# Side-chain chemistry in a minibinder against a Halomonas antitoxin domain

How can a small helical protein cover a surface that mixes oily side chains, acids and exposed backbone? Hydrocarbon favors burial, while charges and carbonyls need water or a polar partner. This site, on a Halomonas protein containing an antitoxin Xre/MbcA/ParS-like toxin-binding domain, presented both demands side by side.

Target sequence: MSRQRYTEEFKVEAIKQVTERGHPVAEVVDAEAVLDYVVNVFEDADIAREWLHCEVPALSGSRPMDLLGTSRGRQSIREALGKIECGEFS

Starting 91-residue binder: SEEERKEVEKLLGIVFKLNFKVMELAQKAEKKAEAEGASEEVFEKLKKMRKRLEDMLETIKEIQKNPDDPHAKLTLKILAIMIKKFEKKLQ

Here is the predicted structure of the unmutated complex.
Amino acid sequence: MSRQRYTEEFKVEAIKQVTERGHPVAEVVDAEAVLDYVVNVFEDADIAREWLHCEVPALSGSRPMDLLGTSRGRQSIREALGKIECGEFS
Amino acid sequence: SEEERKEVEKLLGIVFKLNFKVMELAQKAEKKAEAEGASEEVFEKLKKMRKRLEDMLETIKEIQKNPDDPHAKLTLKILAIMIKKFEKKLQ
Repeated sequence: MSRQRYTEEFKVEAIKQVTERGHPVAEVVDAEAVLDYVVNVFEDADIAREWLHCEVPALSGSRPMDLLGTSRGRQSIREALGKIECGEFS
Repeated sequence: SEEERKEVEKLLGIVFKLNFKVMELAQKAEKKAEAEGASEEVFEKLKKMRKRLEDMLETIKEIQKNPDDPHAKLTLKILAIMIKKFEKKLQ
């Protein structure tokens, strides 16, 4: 199974949870962009999925998956990823 | 589990060695940049990278002190990825 195909299945599952909550298309598109960024940072879809379900201290113990539905939550995820890219883990 | 701890201990060894290697590369790059009169911008970028590698080293040491932390394995895997990204920037 190619990494690209596996990445698409991962994104579909995560986005499904956002769309099932009735969010506007623009919110869904932004959620997909955040998920693409997560995969880009970790360069591994399995690690990205594991991180998305992990209680992250930098997010006040929130799971990134639970933050995808709001613009504020998605910005918090982006900020946490930026810190990780700079070597700051928490 | 005992199996989980053994995997964490193996990852600790790998990530610690990788961090030390890349810290040494960063120090060499910093010395070379200073000797060649590189711009202040280049020198500061290298110093920041070394600082981040030092911060990551402290995280590795914290995991070494508590290898049973439920996030230890994931954190070490992520650390390996980030340290390798710094290595690429130095080469």

All structures and outcomes here were computed, and none was measured experimentally.

Initially, the binder's helix 3 lay across target V41, F42, I47, C54, I84 and F89, beside the acidic E43 and E50. Its helix 2 met target C86, G87 and F89. Each trial mutated the best design so far and was compared with it.

## Trial 1: L74W

L74W scored far below the starting design. In helix 3, binder L74 had rested against target E50 and C54. With tryptophan, no reliable binding arrangement emerged, perhaps because the double ring was too bulky.

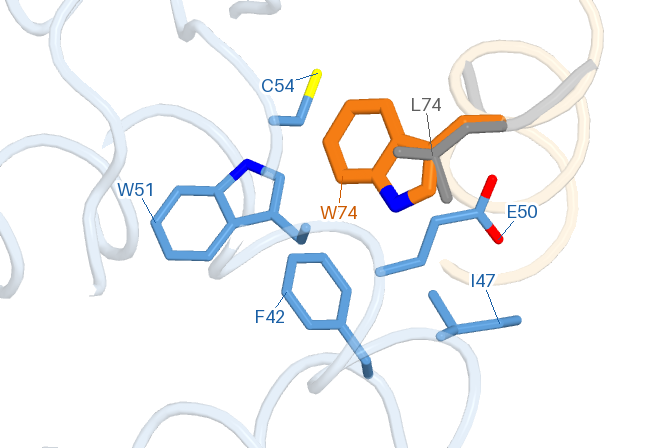
L74W overlaid on the earlier design's pose near target E50, W51 and C54, with the old side chain gray, the new one orange and target residues blue. Throughout, dashed lines are the polar contacts of just the one model drawn; only those that persist from model to model count as bonds in the text.

## Trial 2: L74F

L74F was also predicted to weaken binding greatly. The complex again became uncertain, leaving no dependable counterpart to leucine's contacts. Phenylalanine is hydrophobic too, so shape probably mattered as well as oiliness.

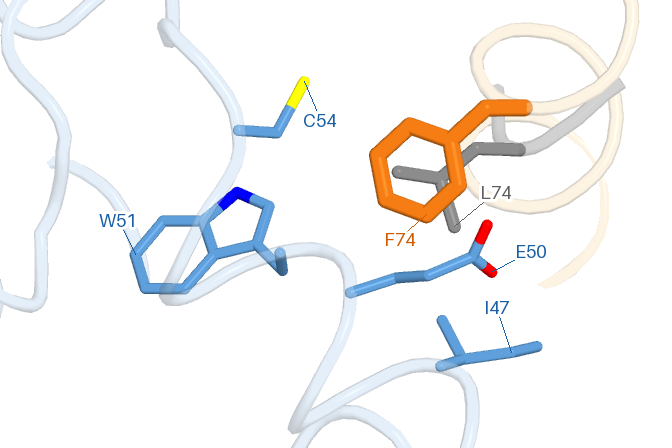
L74F near target I47, E50, W51 and C54.

## Trial 3: L79R

L79R underperformed in silico. Binder L79, in helix 3, had leaned on target F89, whereas the arginine variant could not be placed with confidence. A charged group may have been a poor substitute for hydrocarbon against that ring.

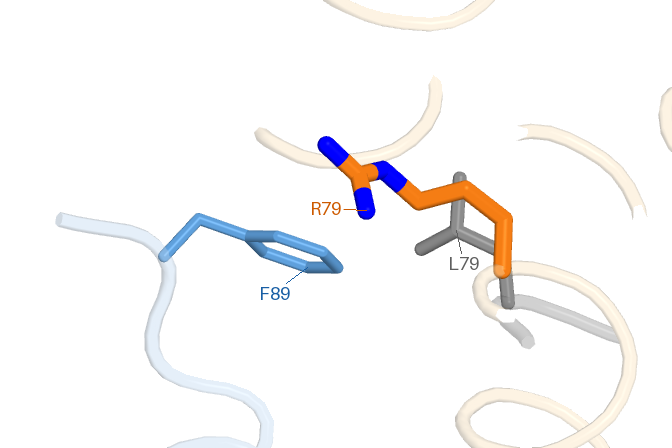
L79R beside target F89.

## Trial 4: R52A

R52A was expected to enhance affinity greatly and became the best design so far. In helix 2, binder R52 had touched target C86 and hydrogen-bonded to its backbone. Alanine kept the touch without the bond, and binder M82 gained contact with target F42. Removing a long, flexible side chain may have let the surfaces settle together, outweighing the lost bond.

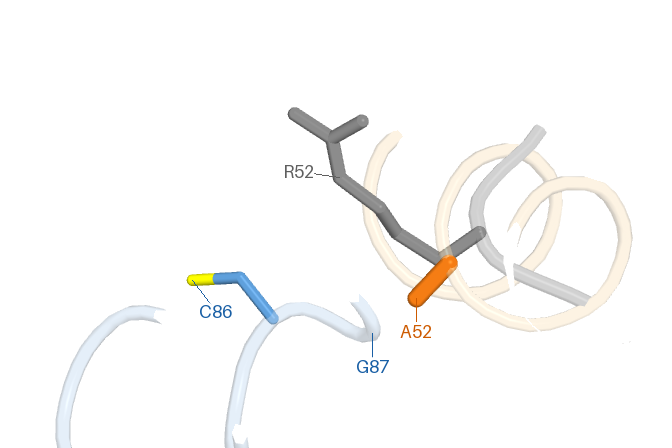
R52A beside target C86 and G87.

## Trial 5: F86L

F86L was far inferior by the score. Binder F86, in helix 3, had only grazed target E85, and leucine made no lasting contact. So small a loss did not explain so large a drop.

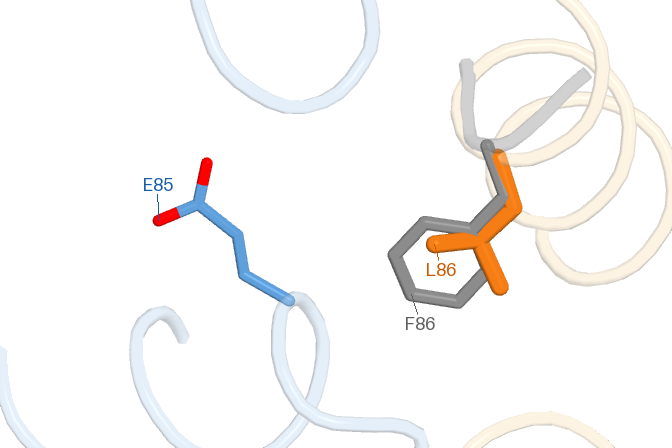
F86L near target E85.

## Trial 6: A52T and L74K

Together, A52T and L74K scored far below the best design so far. Binder A52 had contacted target C86, and L74 had nestled against target E50, W51 and C54. The variant had no trustworthy placement. Lysine's charge may have disrupted that packing, but threonine's added bulk could also have contributed.

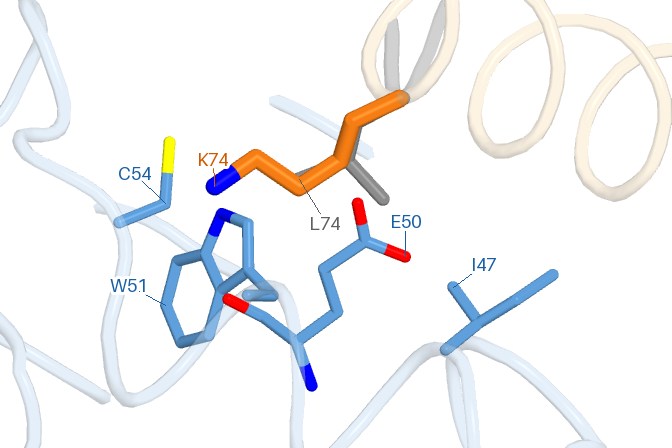
L74K overlaid on the earlier design's pose near target E50, W51 and C54.

## Trial 7: T59S

T59S was predicted to weaken binding. Binder T59, in helix 2, had sat against target F89, while serine merely brushed G87 and F89. Serine lacks threonine's methyl group, which probably helped fit the ring.

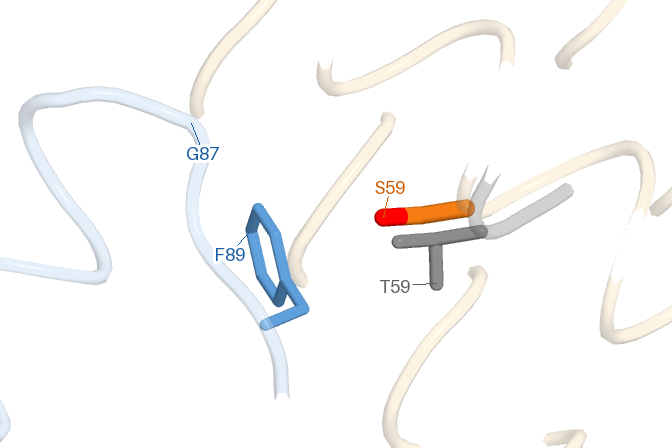
T59S beside target G87 and F89.

## Trial 8: I81V and F86K

The helix 3 pair I81V and F86K outperformed the best design so far in silico and was carried forward. Valine kept isoleucine's contact with target F42 but lost I47. Lysine replaced phenylalanine's faint touch on target E85 with a hydrogen bond to its backbone.

Elsewhere, binder K77 gained contact with target I47 and a salt bridge to E50, and binder M82 reached target E85. Binder K85 lost a backbone hydrogen bond to target N40. Lysine plausibly suited this acidic edge, but neither mutation was tested alone.

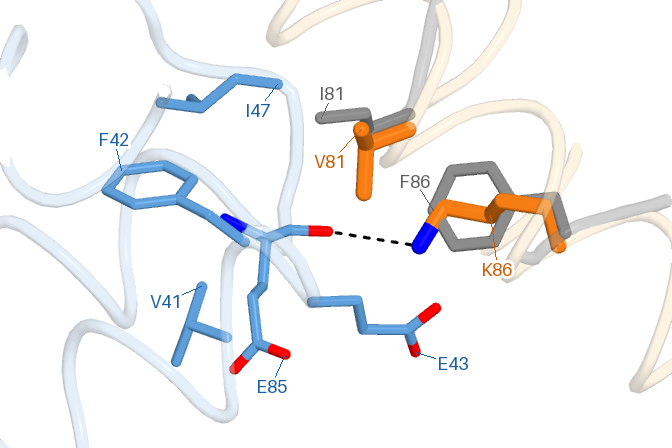
I81V and F86K near target F42, I47 and E85.

## Trial 9: E9A

E9A scored level with the best design so far and was not kept. Neither side chain at this helix 1 position made persistent target contact, consistent with the neutral result.

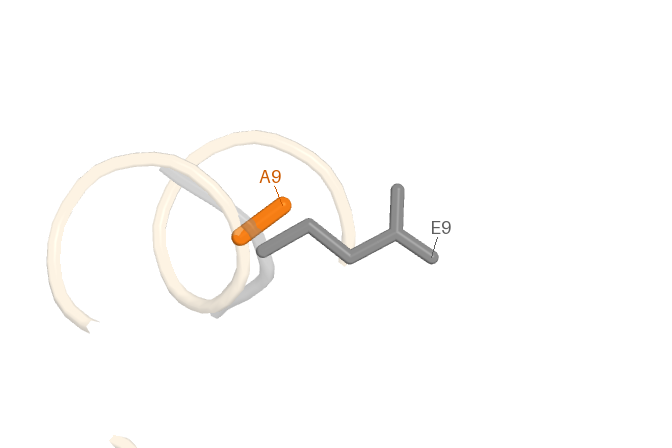
E9A, with no target residue close enough to draw.

## Trial 10: H71N and M82W

H71N with M82W, both in helix 3, was expected to reduce affinity sharply. Asparagine only skimmed target C54 and E55, where histidine had rested on C54. Methionine had covered target V41, F42, I84 and E85. Tryptophan instead lay along E85, C86, G87 and F89, hydrogen-bonding to the I84 and E85 backbone.

Binder K85 and K88 lost salt bridges to target E85 and E43, respectively, and binder K86 lost its hydrogen bond. The new bonds apparently could not compensate, though either mutation might have caused the drop.

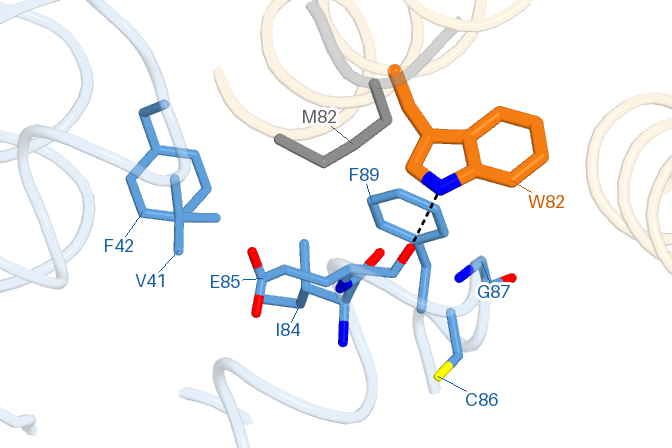
M82W near target V41, F42, I84, E85 and F89.

## Trial 11: T75L

T75L left predicted affinity essentially unchanged and was set aside. Both residues at this helix 3 position only grazed target F89, and binder L74 lost contact with target W51. The extra hydrocarbon seemingly found little to cover.

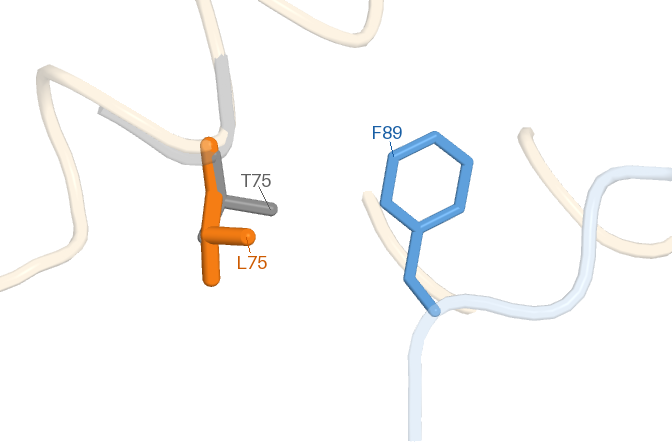
T75L near target F89.

## Trial 12: D55S and L74K

Combining D55S and L74K proved far inferior by the score. Binder D55, in helix 2, had lightly touched target G87, while L74 had met target E50, W51 and C54. The variant's position became uncertain. Its sharing L74K with trial 6 cast suspicion on lysine, without isolating it.

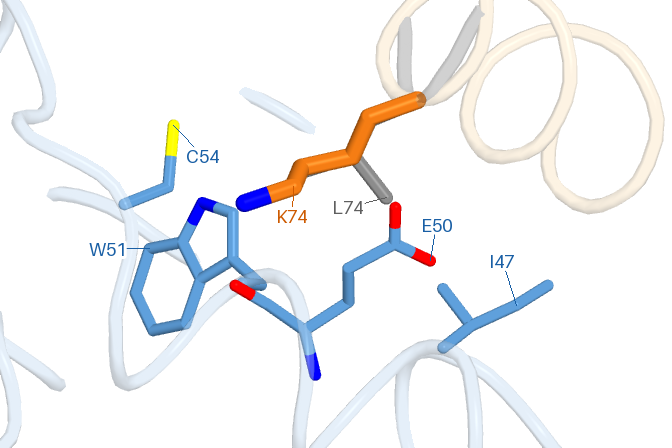
L74K overlaid on the earlier design's pose near target I47, E50, W51 and C54.

## Trial 13: D55N

D55N was predicted to strengthen binding and became the best design so far. Where aspartate had brushed target G87, asparagine sat against it and hydrogen-bonded to the C86 backbone. An amide can donate to a carbonyl, which a charged carboxylate cannot, and this probably helped. Binder T75 also settled onto target F89, although binder K77 lost target I47 and binder K88 lost its salt bridge to target E43.

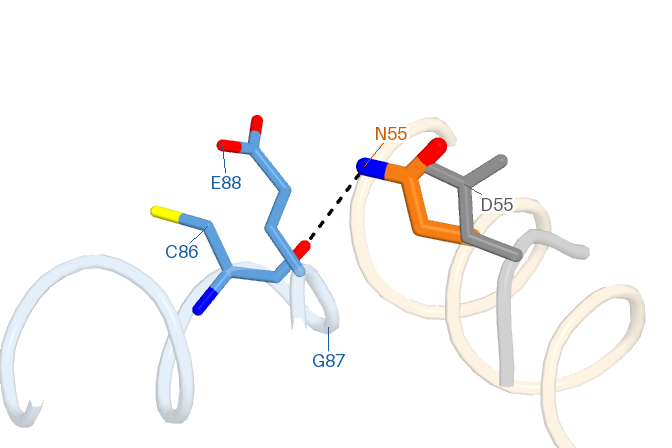
D55N beside target C86, G87 and E88.

## Trial 14: F16A

F16A made no clear difference in silico and was not adopted. Neither residue at this helix 1 position steadily touched the target. Elsewhere, binder T59 gained a hydrogen bond to target G87's backbone, while binder I78 lost target I47.

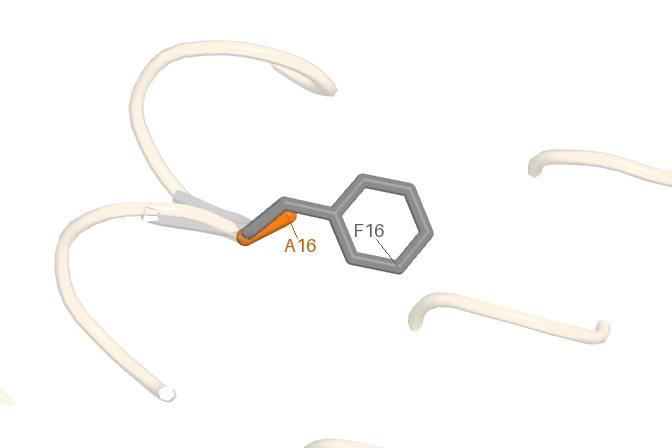
F16A, with no target residue close enough to draw.

## Trial 15: T59Y and K85Y

T59Y plus K85Y greatly underperformed in silico. Binder Y59 retained threonine's contact with target F89. In helix 3, binder Y85 still touched target E43 but lacked lysine's hydrogen bond to the V41 backbone and salt bridge to E85. Binder H71, V81 and M82 also lost target C54, F42 and V41, respectively. Lost charge pairing or crowding by either ring could have been responsible.

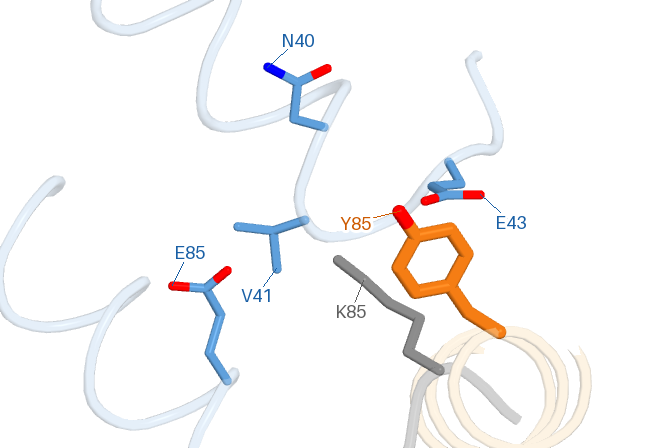
K85Y near target N40, V41, E43 and E85.

## Trial 16: M82L

M82L scored about the same as the best design so far and was not retained. Leucine kept methionine's contacts with target I84 and E85 but lost V41 and F42. Binder K85 traded its salt bridge to target E85 for a hydrogen bond to the N40 backbone, perhaps offsetting the losses.

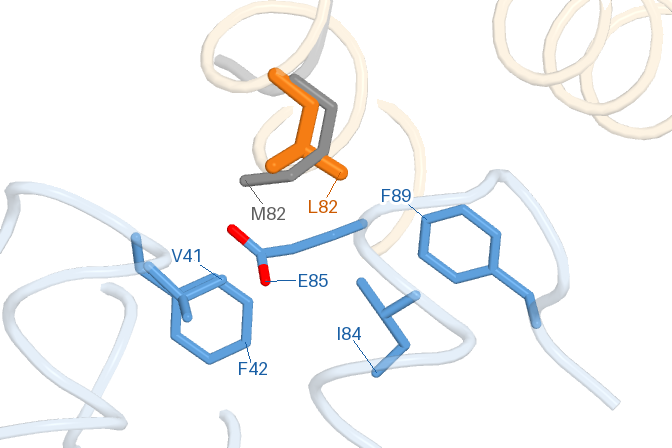
M82L near target V41, F42, I84 and E85.

## The resulting design

The overall best came from trial 13 and carried R52A, D55N, I81V and F86K. It scored far above the start, with a confidently predicted interface.

Final sequence: SEEERKEVEKLLGIVFKLNFKVMELAQKAEKKAEAEGASEEVFEKLKKMRKALENMLETIKEIQKNPDDPHAKLTLKILAVMIKKKEKKLQ

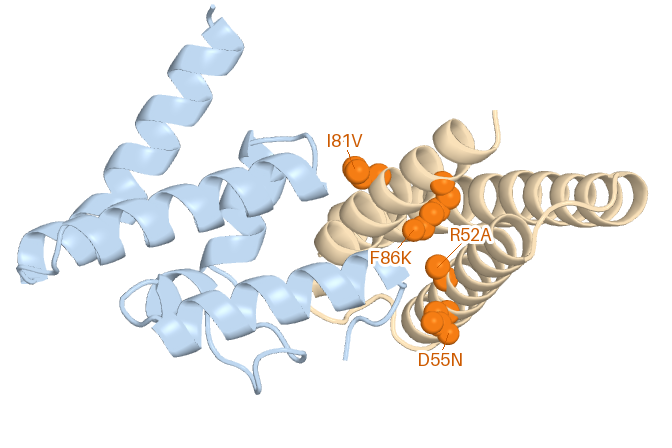
The final complex, with the target pale blue, the binder pale orange and side chains that differ from the start as orange spheres.

## What this target wants from a binder

The predictions favored an aliphatic center on helix 3: binder L74 against target E50, W51 and C54, L79 against F89, and methionine or leucine at 82 against I84. Binder I78 and V81 covered target F42, though I78 was never varied. Around this center, binder K77, K85 and K86 engaged acids and backbone, but their individual contributions were not isolated.

On helix 2, the predictions favored a small alanine at 52, an amide at 55 for target C86's backbone, and threonine at 59 against target F89.

They disfavored aromatic rings at binder position 74, arginine at 52 or 79, serine at 59 and leucine at 86. Lysine at 74, tryptophan at 82 and tyrosine at 59 or 85 were suspect, although each was tested only alongside another mutation.